The target is alanine--tRNA ligase from a marine sediment metagenome, possibly a single domain of it.

Target sequence: MTDLIRDRLKSVVVVLGTVYENKPVFLAAVTPDLTARGYNAGEIVKRVAEVAGGGGGGKAGLAQAGGKHKDKLDEALRLVRKLV

Starting antibody Fv, with heavy (HC) and light (LC) chains each numbered sequentially: VH: EVQLVESGAEVKKPGASVKVSCKASGYTSYFKTYTWVRQAPGQGLEWMGWIVETIDMTNYAQRLQGRVTMTTDTSTSTAYMELRSLRSDDTAVYYCARRGFGSDGSFTDFFDPWGQGTLVTVSS VL: DIQMTQSPSSLSASVGDRVTITCRASQSVDNGLNWYQQKPGKAPKLLISAASNLASGVPSRFSGSGSGTDFTLTISSLQPDDFATYYCQQTYSFYDTFGQGTKLEIK

A model of the two together, with the target as the first chain:
């Protein structure tokens, strides 16, 4: 149901996804050191949610999005590995 | 519907610590992200920081780095904010709030609902 | 940090007036701007998210507009229940920041 993706102990990009109220929902969190290097939780979660027919955003360190197609949840989360 | 109930008012001396609790009930969001905001008497709102319960990840306002710790207890649905080395200018109402996010593809987040507030008075 | 500046700091108005409060960001926040209403002794209440999205249960006389750096909260016909302090908040940057507030008083 919920997936966690972490960079090895130095810096962290975390993306979580699940089906809630019959829709996929996503959360991304990025540590301050990575946001200083240009990583953006809002951009990550937007790309992930677009796979599931949705959109979203937020700030560089924390963002959430939703989709429309719950059957796309796993495909959307697999994209995260290509983005980090 | 979601409700946030905070612990009662506290009176502290300079140099002490305070830990305010925020108990959530009726929570319908899967991700539980809490934020803390304070308001000194007659002043505006000052953001203090946030915590994402699921990953225990925090972010604090720079002015409070080193003095504030935010935690959660999932078994009791409670968030905590501890402020150490209190000074008289830490006298304020301390609010917890849930971070919500738009459900229609919007790019913003917001604070809703809010706790009722906890008055912390720091006086010698 | 992105600084948020509200104008005016206070204003007096009569029931039925059209009221406009502005908020300016020191750099672009896209549509990452919210408006809150706060009455004395009470917690803030969300009015508008994402610059223009009316929160559930908020009367339609409230509206928000703008993007980037300049934002406006409008009350089309002021009601007695609307006398309060209003805050804008940006959520675009790594830190959240609030404007200094606008106190709306009865004339």
């Amino acid at each position: 149901m919920t997936d966690l993706i972490r960079d090895r102990l130095k810096s962290v990009v975390v993306v979580l996804g699940t089906v809630y109220e019959n829709k996929p929902v996503f959360l991304a969190a990025v540590t301050p050191d990575l946001t200083a290097r240009g990583y953006n939780a809002g951009e990550i979660v937007k790309r992930v949610a677009e796979v599931a027919g949705g959109g979203g955003g937020g700030k560089a360190g924390l963002a959430q999005a939703g989709g429309k197609h719950k059957d796309k949840l796993d495909e959307a989360l697999r994209l995260v590995r290509k983005l980090v | 519907e979601v409700q946030l109930v905070e612990s009662g008012a506290e009176v502290k001396k300079p140099g002490a610590s305070v830990k305010v609790s925020c108990k959530a009930s009726g929570y319908t969001s899967y991700f539980k992200t809490y934020t803390w905001v304070r308001q000194a008497p007659g002043q505006g709102l000052e953001w203090m920081g946030w915590i994402v319960e699921t990953i225990d990840m925090t972010n604090y306002a720079q002015r409070l780095q080193g003095r504030v710790t935010m935690t959660t207890d999932t078994s009791t649905s409670t968030a905590y904010m501890e402020l150490r080395s209190l000074r008289s200018d830490d006298t304020a109402v301390y609010y917890c709030a849930r971070r919500g996010f738009g459900s229609d593809g919007s790019f913003t987040d917001f604070f809703d609902p809010w706790g009722q507030g906890t008055l912390v008075t720091v006086s010698s | 940090d992105i600084q948020m500046t509200q104008s005016p700091s206070s204003l007096s108005a009569s029931v039925g007036d059209r009221v406009t409060i502005t908020c300016r960001a020191s750099q672009s926040v896209d549509n990452g701007l919210n408006w809150y209403q706060q009455k004395p002794g009470k917690a803030p209440k969300l009015l508008i998210s994402a610059a223009s999205n009316l929160a559930s249960g908020v009367p339609s006389r409230f509206s928000g507009s703008g993007s980037g750096t300049d934002f406006t909260l409008t009350i089309s016909s002021l009601q007695p229940d609307d006398f309060a302090t209003y805050y804008c908040q940006q959520t675009y940057s790594f830190y959240d920041t609030f404007g200094q507030g606008t106190k709306l008083e009865i004339k």

All structures and binding effects here are computed rather than measured.

## Round 1: LC 55 and 94

Histidine in place of LC Ala55, with aspartate in place of LC Phe94, is predicted to be very helpful, and this design becomes the incumbent. Position 55 makes no steady contact either way. Phe94 lies against target Pro32, Thr35 and Gly61, whereas aspartate touches Ala60 and hydrogen-bonds to the Gly61 backbone. That loop may prefer a polar partner, though neither substitution is tested alone.

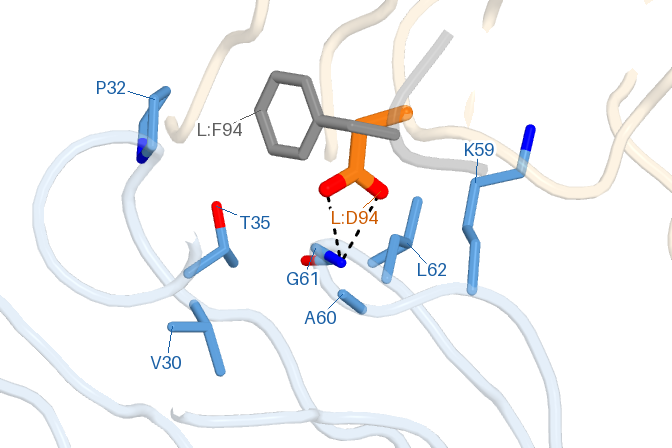
Aspartate (orange) in place of LC Phe94 (gray), near target Pro32, Ala60 and Gly61 (blue). The close-ups each come from a single predicted structure, whose polar contacts are dashed; the text counts only contacts that most of the models share.

## Round 2: Across the HC loops

Arginines go in place of HC Thr28 and Val52, phenylalanine in place of Met57 and glycine in place of Ser106. Predicted affinity decreases sharply, and no reliable pose emerges. In the incumbent, HC Val52 contacts target Leu62 and HC Met57 covers target Ala29 through Thr31, so charge or rigid bulk may fit poorly there.

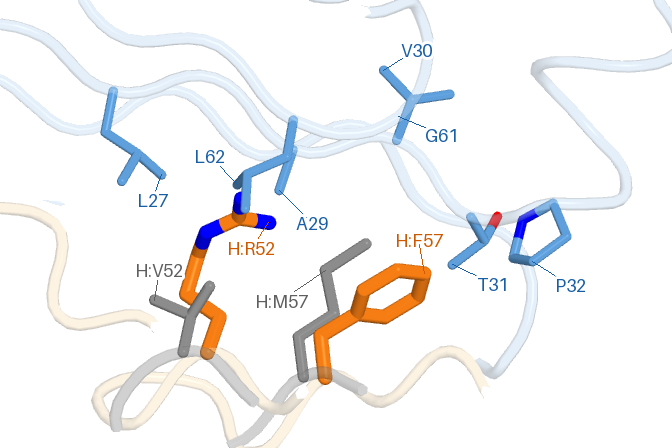
Arginine in place of HC Val52 and phenylalanine in place of HC Met57, overlaid on the incumbent's pose near target Ala29 and Leu62.

## Round 3: Both CDR3 loops

With aspartate in place of HC Ser106, methionine in place of HC Phe107, isoleucine in place of LC Thr91 and phenylalanine in place of LC Tyr95, the predicted effect is negative. Methionine keeps the ring's contacts with target Gly56 and Gly57 but trades Gly55 for Ala65. HC Asp109 also loses its salt bridge to target Lys59 without a replacement contact, a possible cost.

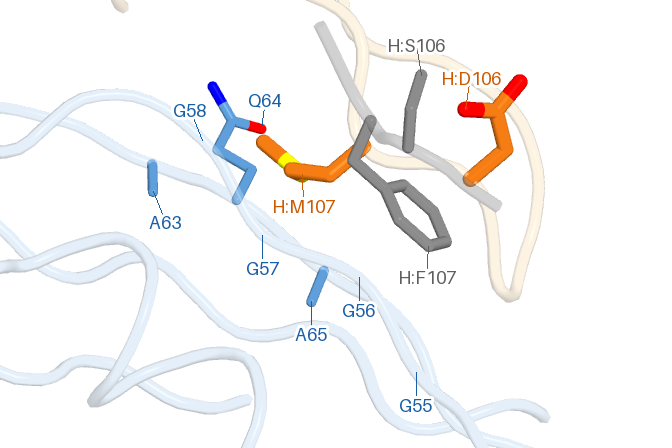
Methionine in place of HC Phe107 and aspartate in place of HC Ser106, near target Gly55 through Gly58.

## Round 4: HC 30, 31, 99 and LC 91

Leucine in place of HC Tyr30, methionine in place of HC Phe31, valine in place of HC Arg99 and alanine in place of LC Thr91 are together predicted to be harmless but no improvement, so the incumbent stays. Methionine covers the same target strand residues as phenylalanine: Leu16, Thr18 and Val25 through Leu27. Valine removes a positive charge near target Lys59, but the pose shifts and HC 52 and 99 lose target Leu62. These effects may cancel.

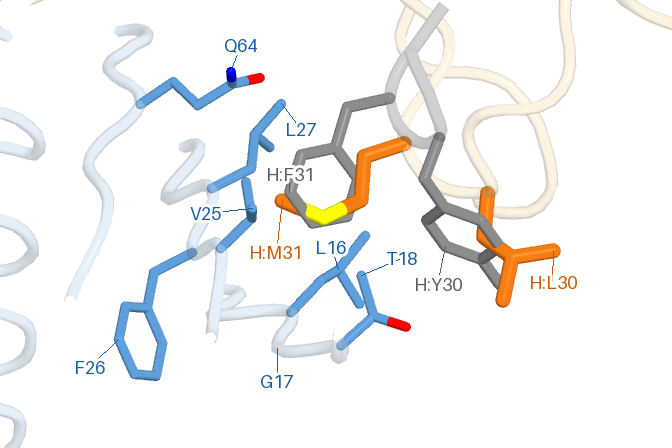
Methionine in place of HC Phe31 and leucine in place of HC Tyr30, near target Leu16, Thr18 and Val25.

## Round 5: HC 106, 107 and LC 95, 96

A design with arginine in place of HC Ser106, tryptophan in place of HC Phe107, phenylalanine in place of LC Tyr95 and leucine in place of LC Asp96 is expected to be a weaker binder. Tryptophan shifts toward target Gly58, Ala63 and Gln64. Leucine still touches target Lys59 but cannot keep aspartate's salt bridge, and LC Ser93 loses its backbone hydrogen bond to that lysine. Poorer polar pairing is a plausible cause.

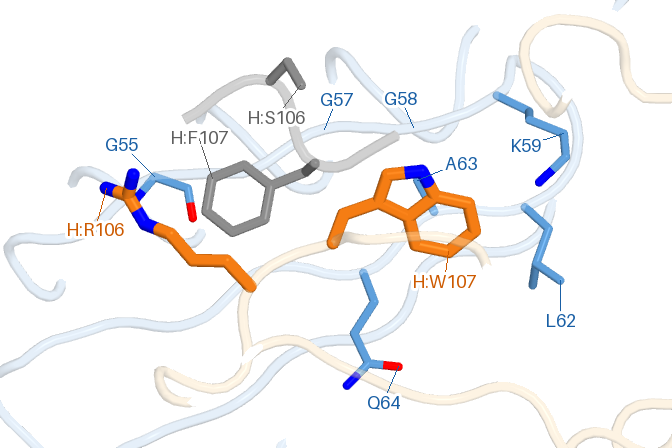
Tryptophan in place of HC Phe107 and arginine in place of HC Ser106, near target Gly57, Gly58 and Gln64.

## Round 6: HC 109

Arginine in place of HC Asp109 is predicted to be very harmful, leaving no trustworthy pose. The aspartate forms a salt bridge with target Lys59, so reversing its charge probably turns attraction into repulsion.

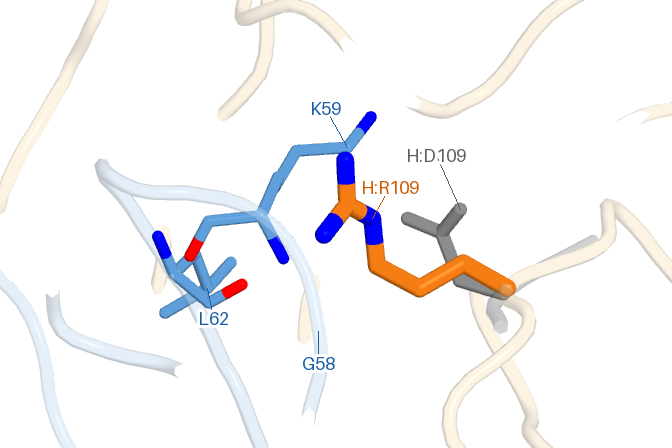
Arginine in place of HC Asp109, overlaid on the incumbent's pose beside target Lys59.

## Round 7: HC 109 and LC 93, 94

Glutamate goes in place of HC Asp109, threonine in place of LC Ser93 and valine in place of LC Asp94. The predicted effect is strongly negative, with the pose unresolved. All the original residues make polar contacts with target Lys59 or Gly61. Glutamate's extra length or the branching of threonine and valine might disturb that fit.

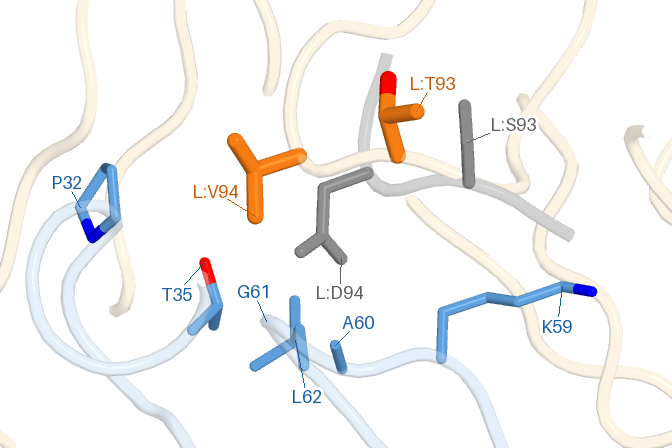
Valine in place of LC Asp94 and threonine in place of LC Ser93, near target Lys59 through Gly61.

## Round 8: CDR-H1 and CDR-H3

Isoleucine in place of HC Thr28, proline in place of Tyr30, glutamate in place of Gly105 and glycine in place of Phe107 increase predicted affinity, giving a new incumbent. Tyrosine only grazes target Thr18, while proline rests against Tyr20 and Val25, perhaps supplying the gain. HC Glu105 and Gly107 merely brush the target's glycine-rich stretch, so a ring at 107 appears dispensable.

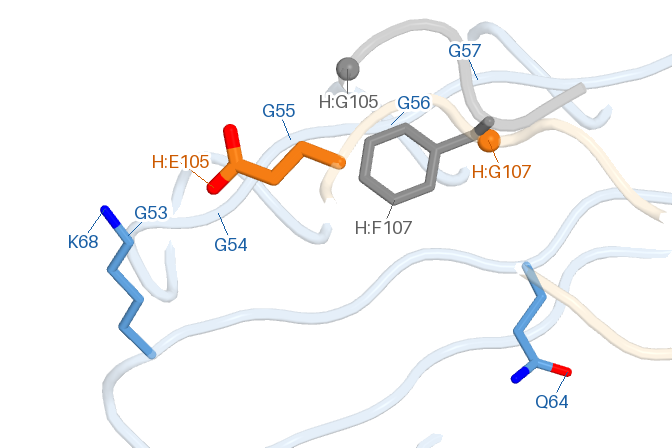
Glycine in place of HC Phe107 and glutamate in place of HC Gly105, near target Gly55 through Gly57.

## Round 9: HC 29, 33 and 52

Phenylalanine in place of HC Ser29, valine in place of Thr33 and isoleucine in place of Val52 are predicted to be helpful and carry forward. Serine has no steady contact, but phenylalanine reaches target Tyr20, Val25 and Gln64. Isoleucine keeps target Leu62 and adds Leu27, while position 33 still only skims both. Fuller coverage of these largely hydrophobic strands likely helps.

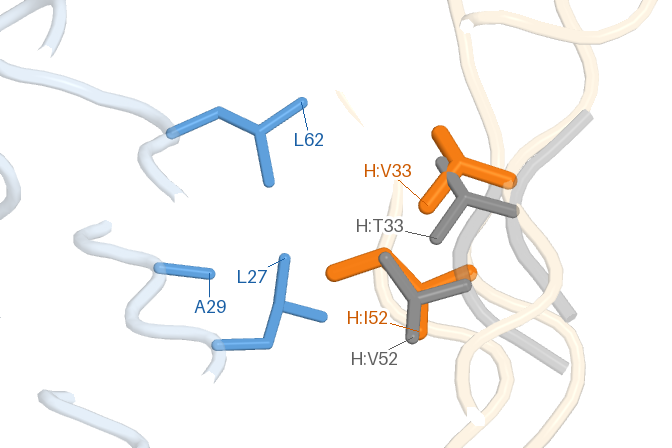
Isoleucine in place of HC Val52 and valine in place of HC Thr33, near target Leu27 and Leu62.

## Round 10: HC 31, 106 and 109

With leucine in place of HC Phe31, glycine in place of Ser106 and isoleucine in place of Asp109, predicted affinity decreases greatly. Leucine keeps the ring's contacts except target Gly17, and position 106 still brushes target Gly57 and Gly58. Isoleucine swaps the salt bridge to target Lys59 for nonpolar contact, and LC Thr91 loses its backbone hydrogen bond there. Removing the acid may be costly while HC Arg99 remains near that lysine.

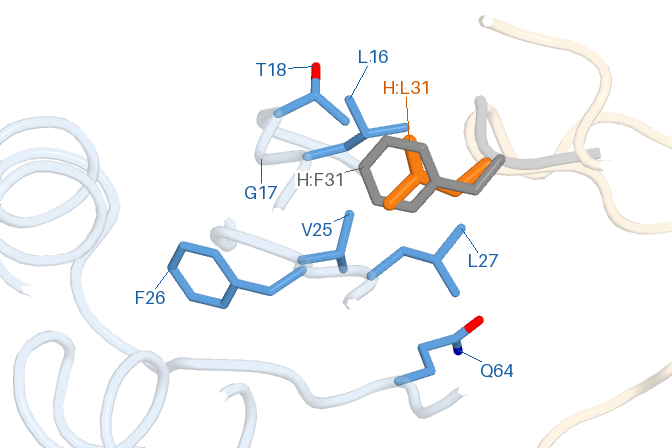
Leucine in place of HC Phe31, near target Leu16, Gly17 and Val25.

## Round 11: HC 55, 106 and LC 94

Alanine in place of HC Ile55, with histidines in place of HC Ser106 and LC Asp94, is predicted to be harmful. Alanine loses target Leu4 but gains a backbone hydrogen bond to Arg6, and HC 106 remains marginal. LC His94 hydrogen-bonds to target Thr35 instead of Gly61 and touches Thr31 and Pro32. With gains alongside losses, the contacts leave the decline unexplained.

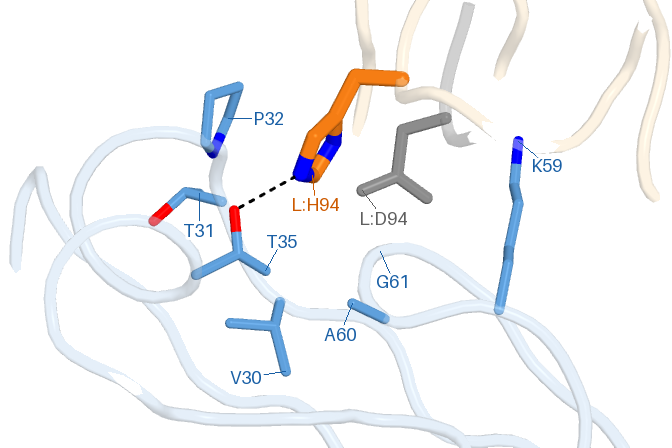
Histidine in place of LC Asp94, near target Pro32, Thr35 and Gly61.

## Round 12: HC 28, 31, 52 and 109

Leucines in place of HC Ile28 and Ile52, serine in place of Phe31 and tyrosine in place of Asp109 give what is expected to be a much weaker binder. Serine abandons the whole patch under the ring, and tyrosine only grazes target Lys59. The pose moves, and HC Phe29 leaves target Tyr20, Val25 and Gln64. Position 31 probably needs hydrophobic bulk.

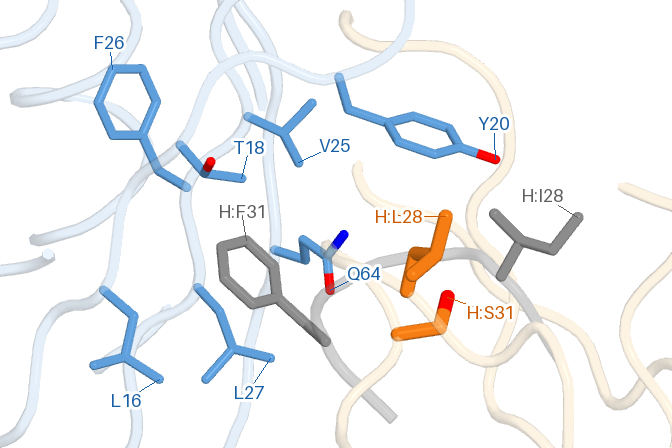
Serine in place of HC Phe31 and leucine in place of HC Ile28, near target Leu16, Tyr20 and Val25.

## Round 13: HC 99

Isoleucine in place of HC Arg99 has a positive predicted effect and joins the incumbent. Arginine holds a like charge close to target Lys59, whereas isoleucine just brushes Leu62. Relief of repulsion likely explains the gain, which comes even though LC Thr91 and Ser93 lose their backbone hydrogen bonds to the lysine.

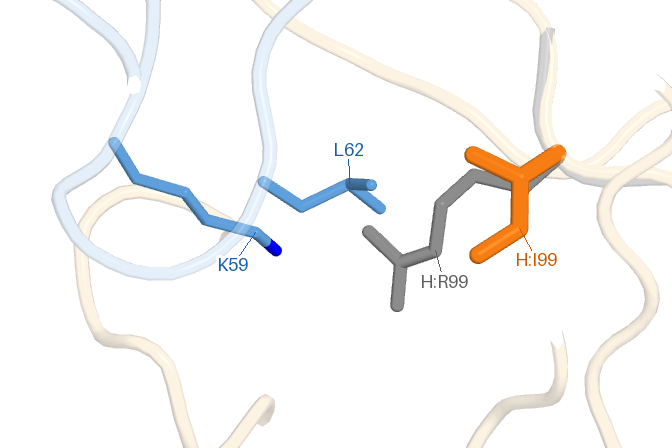
Isoleucine in place of HC Arg99, near target Lys59 and Leu62.

## Round 14: HC 29, 99, 101 and LC 93

Leucine goes in place of HC Phe29, threonine in place of HC Ile99, asparagine in place of HC Phe101 and proline in place of LC Ser93. Predicted affinity decreases steeply. Leucine retains only target Tyr20, and asparagine gives up target Leu27, Leu62 and Ala63. New hydrogen bonds from HC 99 and 101 to target Gln64 apparently cannot make up for the lost aromatic packing.

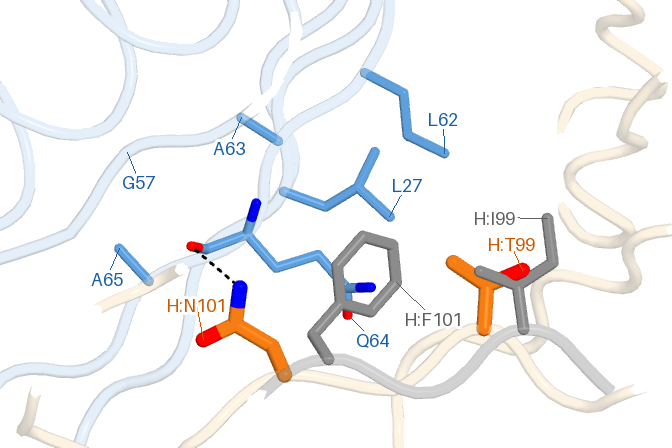
Asparagine in place of HC Phe101 and threonine in place of HC Ile99, near target Leu27, Leu62 and Gln64.

## Round 15: HC 31, 56, 106 and 109

Leucine in place of HC Phe31, glycine in place of Asp56, histidine in place of Ser106 and isoleucine in place of Asp109 are predicted to be helpful, making a new incumbent. Leucine again keeps most strand contacts, and position 56 has no steady contact either way. Histidine adds a backbone-to-backbone hydrogen bond with target Gly58, while isoleucine trades the salt bridge for packing against target Lys59 and Leu62.

The same substitutions at HC 31 and 109 fare badly in round 10. With HC Arg99 gone, the acid may be expendable, although HC 56 and 106 also differ.

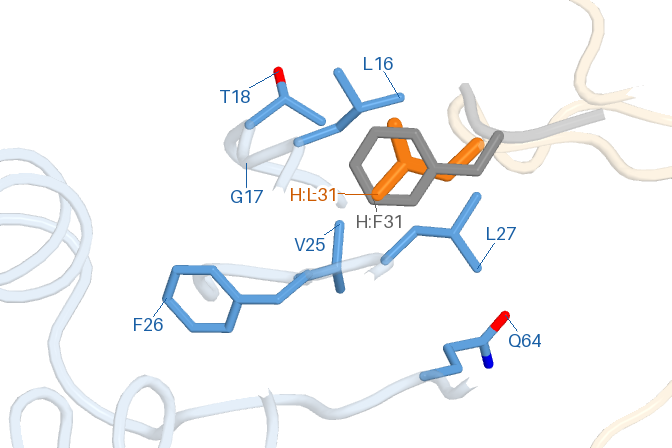
Leucine in place of HC Phe31, near target Leu16, Thr18 and Leu27.

## What the target wants

The best design combines rounds 1, 8, 9, 13 and 15, and is expected to be a much stronger binder than the start, with a confidently modelled interface.

Final sequence: VH: EVQLVESGAEVKKPGASVKVSCKASGYIFPLKVYTWVRQAPGQGLEWMGWIIETIGMTNYAQRLQGRVTMTTDTSTSTAYMELRSLRSDDTAVYYCARIGFGSDEHGTIFFDPWGQGTLVTVSS VL: DIQMTQSPSSLSASVGDRVTITCRASQSVDNGLNWYQQKPGKAPKLLISAASNLHSGVPSRFSGSGSGTDFTLTISSLQPDDFATYYCQQTYSDYDTFGQGTKLEIK

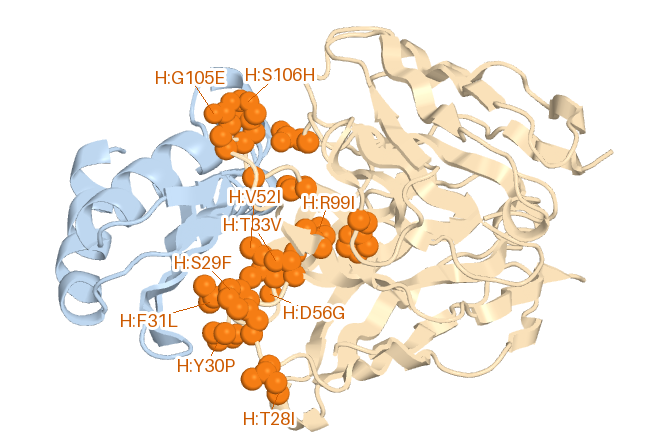
The final complex, with target in pale blue, binder in pale orange and substituted side chains as orange spheres.

The predictions favor hydrophobic coverage of the target's strands. HC Phe29 and Pro30 meet target Tyr20, a sizeable nonpolar residue at HC 31 spans target Leu16 to Leu27, and HC Phe101 covers target Leu27 and Leu62 through Gln64. HC Val33, Trp50, Ile52, Ile55 and Met57 extend this surface.

Around target Lys59, they favor nonpolar HC Ile99 and Ile109 together, with LC Asp96 supplying the salt bridge and LC Thr91 and Ser93 making backbone hydrogen bonds. Nearby, LC Asp94 ends up hydrogen-bonded to target Thr35, and HC His106 pairs through its backbone with target Gly58.

The clearest thing to avoid is positive charge at HC 99 or 109. Small polar residues at HC 31 or 101, and replacement of LC Asp94 or Asp96, also look unfavorable, though that evidence comes only from combined substitutions.